The target is the bacterial addiction module toxin RelE.

Target sequence: MSYKVITLSYFDKQAKRLVKKYPSLKQELISLIESLQNNPTQGVGIGNNCFKIRIAIASKGKGKRGGARIISHVHIDKEKVYLLSMYDKAEQENISDLQIKALLNLIH

Starting minibinder: QINYSRDTIEFVVRVLPGIFIDILERAIRRGEGKAREQLKRFIRLGKKYKKDPDNEELIEELKELIYDILKNQ

Predicted complex (target, then binder):
Amino acid sequence: MSYKVITLSYFDKQAKRLVKKYPSLKQELISLIESLQNNPTQGVGIGNNCFKIRIAIASKGKGKRGGARIISHVHIDKEKVYLLSMYDKAEQENISDLQIKALLNLIH
Amino acid sequence: QINYSRDTIEFVVRVLPGIFIDILERAIRRGEGKAREQLKRFIRLGKKYKKDPDNEELIEELKELIYDILKNQ
């Protein structure tokens, strides 16, 4: 029993940029994709079956608190996890409910 | 054990192929003996994957190759 991990184009653009800037994130992303398949509700719940997942950026030395954030959406009935957004906390403090709802509309 | 999922392979090939190409080009400059062959194989398999993404043998080849590339990082 495993969830399919799906990434939105908005997430992909952000991930590509951040991995180019911080190469250690490639390993973190691959590990996360693997683990989400069997543990889909990682991170802190933020409503709408969305979660905020903290990832360290090794070169910054701040651990997960000062690293990147990934926003996920879990569809339990379909056994799918969507990766909606990825951002560097130093560049963006948070993601708005409006932005989350806009991203969720792209799934349906 | 080379157990990356299809979802990881799809993500690497679709979103991060430039990152893996860069890894291999750096390895070639360092004189790593298998890196040139790995680069040719990665480009070839990536192109084939885009044409036939449900090909199980191709997916298994990509899993093996991506694991081999990453284990030296």

All structures here are computed, and the effect of each mutation was inferred from a predicted interface rather than measured.

In the first round, the predicted effect of I19A on binding was strongly detrimental. Ile19, in the binder's first helix, had rested against the target's Val19 and Lys20. With alanine there, no reliable complex emerged, perhaps because this sequence depended on the hydrophobic contact of the larger side chain. The starting sequence remained the working design.

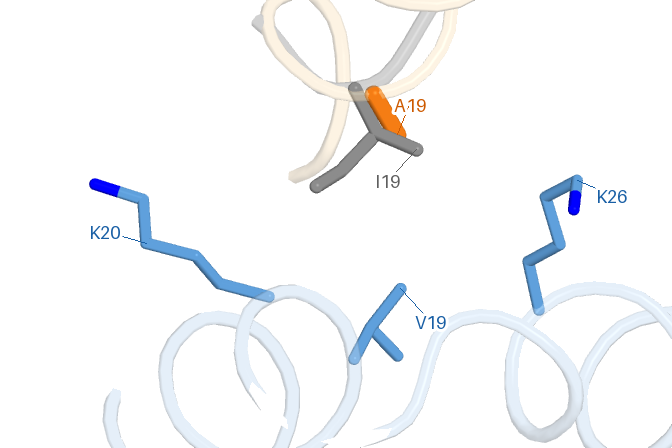
I19A laid onto the earlier pose, with the old side chain in gray, the new one in orange and the target's Val19, Lys20 and Lys26 in blue. Each close-up shows one of several predicted models, with close polar atoms joined by dashes; the text counts only contacts that most of the models share.

R14M was a large predicted loss for binding. Arg14, on the same helix, had formed a hydrogen bond with the target's Thr7 and a salt bridge with its Asp12. Methionine is long but uncharged and a poor substitute in either role, which may be why the binder found no clear position.

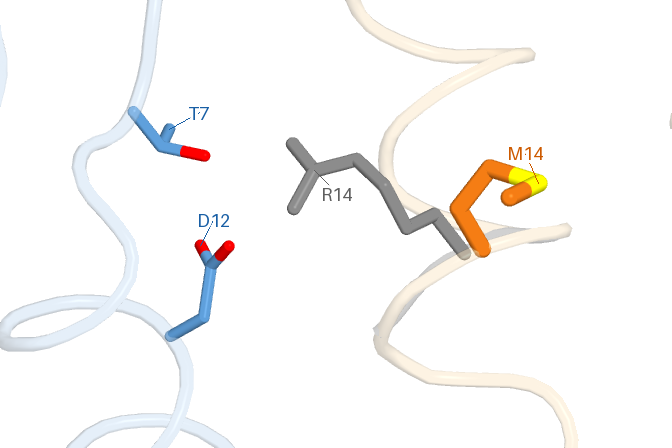
R14M superimposed on the earlier pose, beside the target's Thr7 and Asp12.

With F11W+R14E+Q73M, predicted binding worsened sharply, and the pose became uncertain. The binder's Phe11 had nestled among the target's Thr7, Phe11, Leu29 and Ile33, while Gln73, at the binder's tail, only grazed the target's Lys26 and Gln27. Tryptophan might crowd the first site, and glutamate at 14 would put a negative charge near the target's Asp12, but their effects could not be separated.

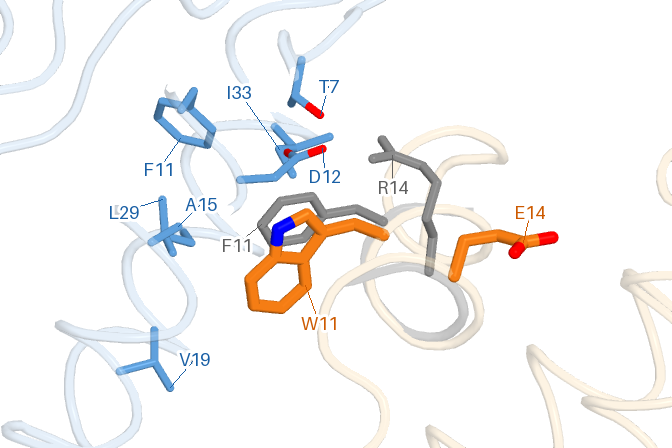
F11W and R14E on the earlier pose, with target residues including Thr7, Phe11, Asp12, Leu29 and Ile33.

Next came F11P, which gave a far looser predicted binder than the working design, with no dependable placement. Proline removes the aromatic ring from that largely hydrophobic patch and also tends to break helices. Either could account for the result.

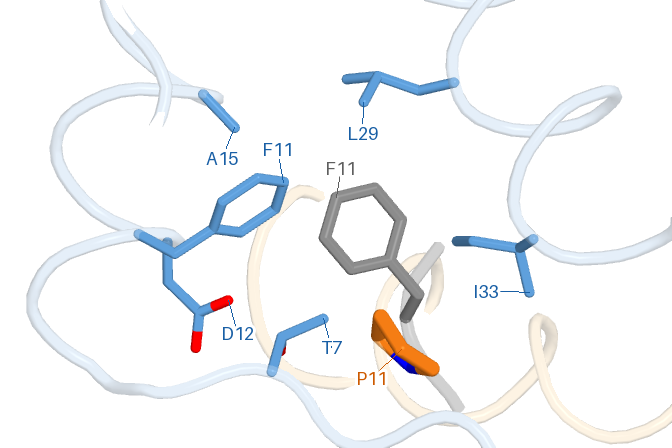
F11P overlaid on the earlier pose, near the target's Thr7, Phe11, Leu29 and Ile33.

V15Y was predicted to be very unfavorable for binding. The binder's Val15 had sat against the target's Asp12, and the tyrosine variant could not be placed with confidence. A large ring may simply not fit at this point along the first helix.

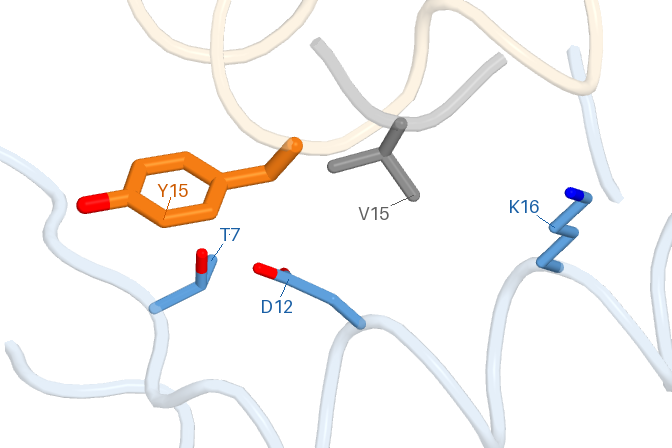
V15Y with the target's Thr7, Asp12 and Lys16.

The computed effect of L16K was severely detrimental. The binder's Leu16 had made a hydrophobic contact with the target's Val19, and with lysine no convincing pose remained. A positive charge is probably a poor match for a valine on a lysine-rich stretch of the target.

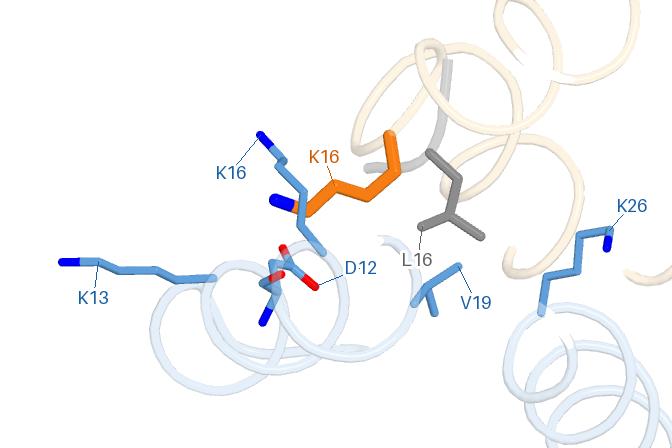
L16K laid onto the earlier pose, near the target's Lys16, Val19 and Lys26.

Y4K+S5K+D7L was a heavy loss for predicted binding and left the complex unresolved. In the binder's opening loop, Tyr4 had leaned on the target's Ile30 and Glu34, while Ser5 hydrogen-bonded to Glu34 and Gln37. Asp7, early in the first helix, had gripped a target strand through a salt bridge to Lys4 and a hydrogen bond to the Val5 backbone. Leucine can make neither bond, though any of the three mutations could have contributed.

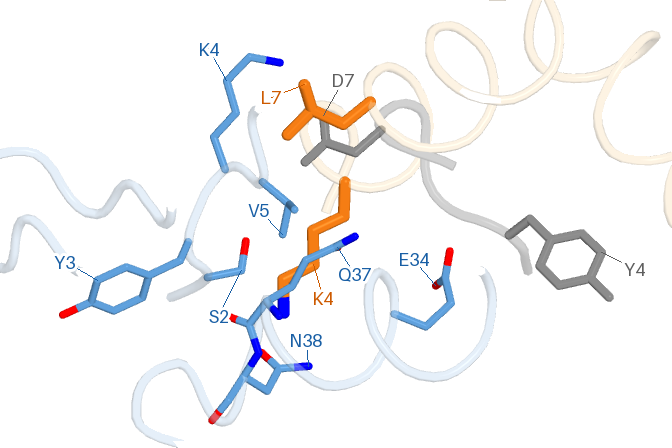
D7L and Y4K on the earlier pose, with target residues including Lys4, Val5, Glu34 and Gln37.

With I2P, predicted binding improved. Neither isoleucine nor proline at this position in the opening loop touched the target consistently, but the binder's Asp7 picked up a hydrogen bond to the target's Gln37. Proline restricts the backbone, so it may have steadied the nearby contacts indirectly. I2P joined the working design.

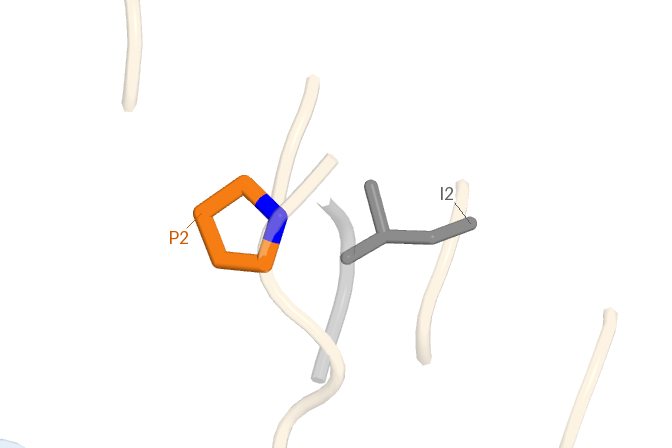
I2P, with no target residue close enough to be drawn.

The next round tested Q73E, and the result was a tighter predicted binder than the working design. Where glutamine had only brushed the target's Lys26 and Gln27, glutamate formed a salt bridge with the first and a hydrogen bond with the second. The binder's Tyr4 lost contact with the target's Glu34, but the new charge pair apparently outweighed that. Q73E was kept alongside I2P.

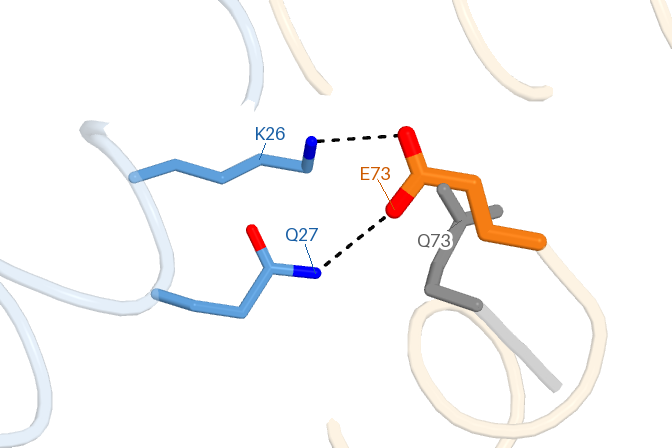
Q73E beside the target's Lys26 and Gln27.

T8R was highly unfavorable for computed binding. Thr8, in the binder's first helix, had both touched the target's Ile30 and hydrogen-bonded to its Glu34. Arginine might seem a natural partner for a glutamate, yet it yielded no trustworthy pose. The site probably suits threonine's compact pairing of a methyl group and a hydroxyl.

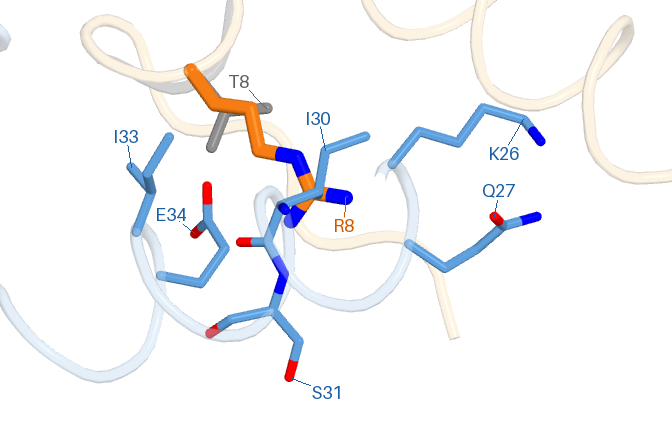
T8R superimposed on the earlier pose, near the target's Ile30, Ile33 and Glu34.

The predicted effect of I23A was detrimental. Ile23, farther along the binder's first helix, had lain against the target's Lys26, which alanine hardly reached. The binder's Phe20 came into contact with that lysine, and its Tyr4 regained the target's Glu34, but these seemingly did not compensate. Lysine's long carbon stem offers a surface for hydrophobic packing, which isoleucine can cover better.

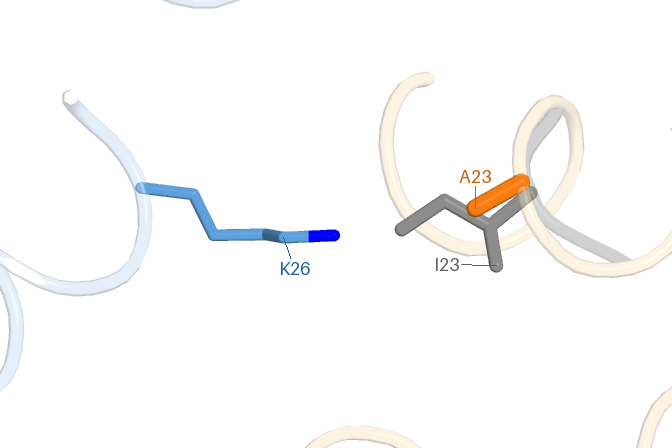
I23A next to the target's Lys26.

D7N+T8P+E73Q was a major predicted loss for binding, with no settled pose. It removed the binder charges that had paired with the target's Lys4 and Lys26, and replaced the threonine that bonded to its Glu34 with a helix-straining proline. Glutamine at 73 had been compatible with a defined pose earlier, so suspicion falls mostly on the other two mutations.

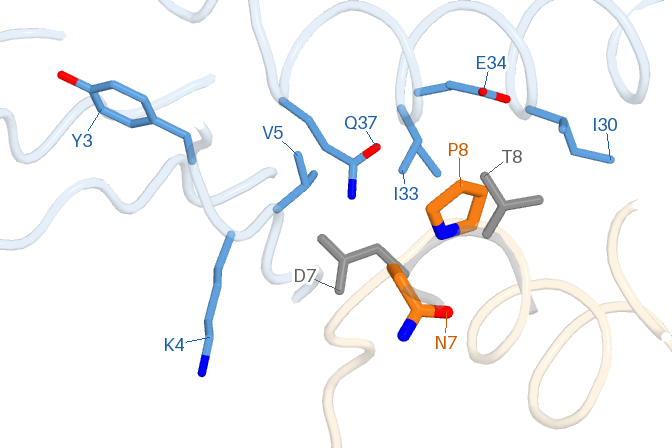
T8P and D7N with target residues including Lys4, Val5, Ile30, Glu34 and Gln37.

Under R14Y, modelled binding worsened greatly. Tyrosine made no lasting contact in place of arginine's bonds to the target's Thr7 and Asp12. The binder also lost Asp7's hydrogen bond to the target's Gln37 and Val12's contact with its Ile30. Together with R14M, this suggests that the arginine helps seat the whole helix.

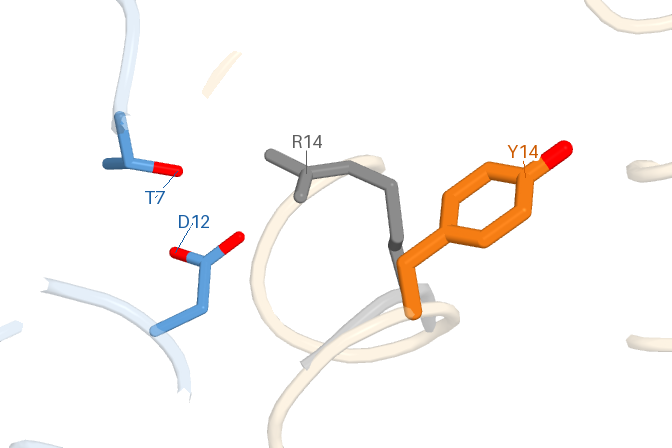
R14Y with the target's Thr7 and Asp12.

When T8N was evaluated, the binder was predicted to be much looser than the working design, and its position was unclear. Asparagine can donate hydrogen bonds, but lacks threonine's methyl group for packing against the target's Ile30. As with arginine, a potential bond to the target's Glu34 did not appear to be enough.

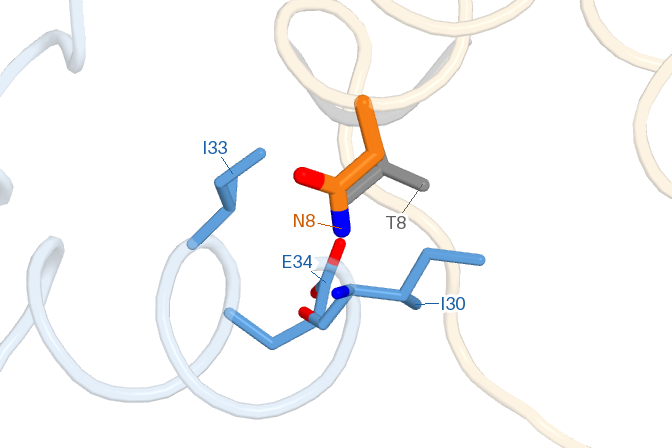
T8N overlaid on the earlier pose, beside the target's Ile30, Ile33 and Glu34.

D7I+T8A+R14Y was deeply unfavorable for predicted binding and produced no credible complex. It replaced the binder side chains that had bonded to the target's Lys4, Val5, Gln37, Glu34, Thr7 and Asp12. R14Y had already been costly alone, so this round says little about the other two.

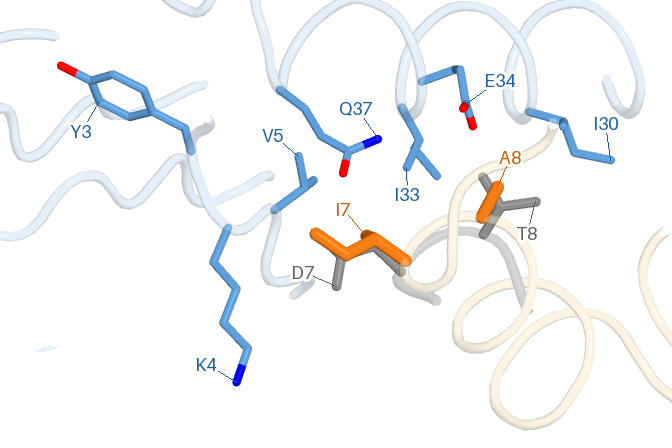
D7I and T8A with target residues including Lys4, Val5, Ile30 and Glu34.

The computed effect of G33P on binding was neutral. This binder loop position had no persistent contact with the target as either glycine or proline, and the mutation was not carried forward.

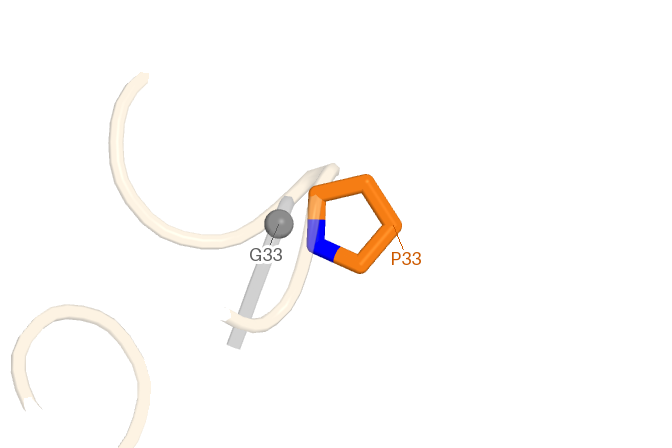
G33P, with no target residue near enough to show.

P17G+I19A+K63R was a predicted gain for binding, and all three entered the working design. Binder positions 17, in the first helix, and 63, in the third, had no steady target contact before or after. Ala19 only skimmed the target's Val19, and the binder's Leu70 lost contact with the target's Lys26. However, the binder's Val15 gained the target's Lys16, and its Leu16 gained Lys26 and Ile30.

I19A alone had been very damaging in the starting sequence, so its effect evidently depended on context. Removing a mid-helix proline may have let the helix settle differently, but no variant isolated P17G, and I2P and Q73E were also present by now.

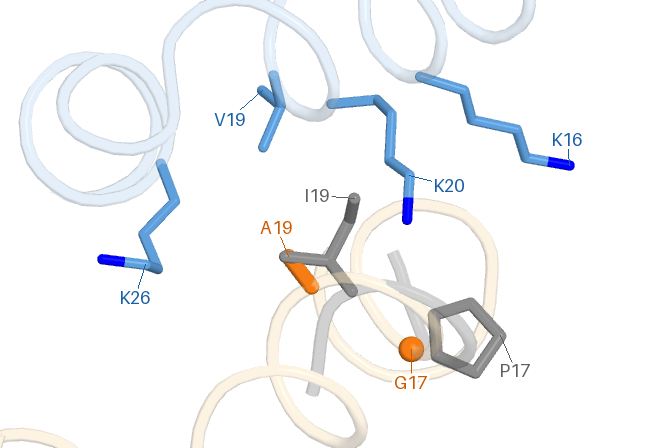
I19A and P17G near the target's Lys16, Val19, Lys20 and Lys26.

With N3A, predicted binding held. Asparagine and alanine at this position in the binder's opening loop each made only glancing contact with the target's Glu34, so there was probably little to lose. The working design kept Asn3.

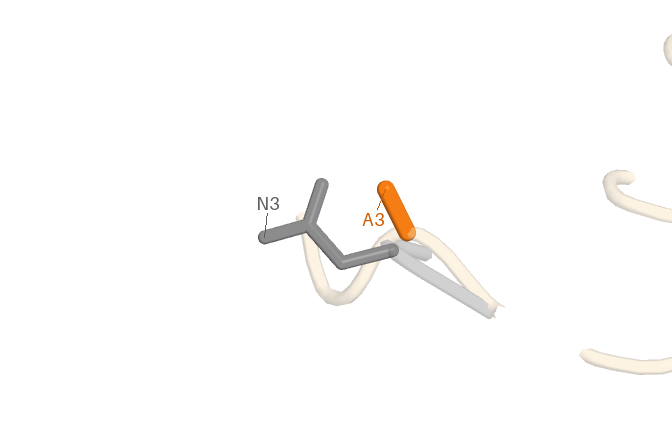
N3A, with no target residue close enough to appear.

The best design overall carried I2P+P17G+I19A+K63R+Q73E. Its modelled interface was confident, and its predicted binding was far better than that of the start.

Final sequence: QPNYSRDTIEFVVRVLGGAFIDILERAIRRGEGKAREQLKRFIRLGKKYKKDPDNEELIEELRELIYDILKNE

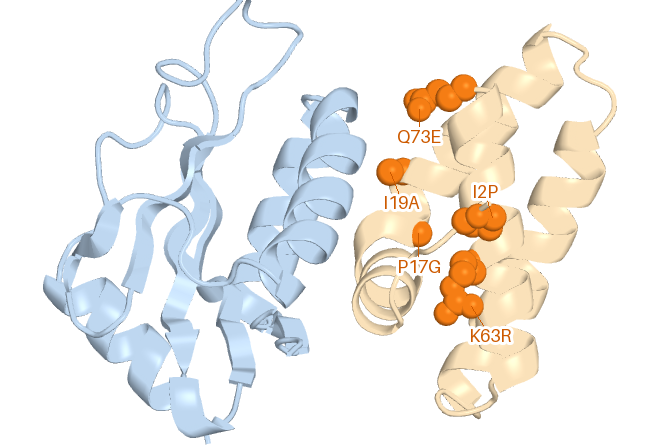
The final complex, with the target in pale blue, the binder in pale orange and the side chains that differ from the start as orange spheres.

Against RelE, the predictions favor a binder whose first helix carries most of the interface. It needs an aromatic Phe11 against the target's Thr7, Phe11, Leu29 and Ile33, a compact Val15 against Asp12 and Lys16, and a hydrophobic Leu16 against Val19, Lys26 and Ile30. The binder's Tyr4, Val12 and Phe20 also cover the target's Ile30, and a sizable nonpolar residue at 23 suits its Lys26.

Around that core, the predictions favor matched polar groups: the binder's Arg14 for the target's Thr7 and Asp12, Thr8 for Ile30 and Glu34, and Glu73 for Lys26. The binder's Ser5 bonds to the target's Glu34 and Gln37, its Asp7 to Lys4, Val5 and Gln37, and its Asp22 to Lys20, though none of these three was tested alone.

The changes to avoid, by these predictions, are losing Arg14 or Thr8, placing proline at 11, a bulky ring at 15 or a positive charge at 16, and trimming Ile23. Position 19 tolerated alanine only in the company of other mutations.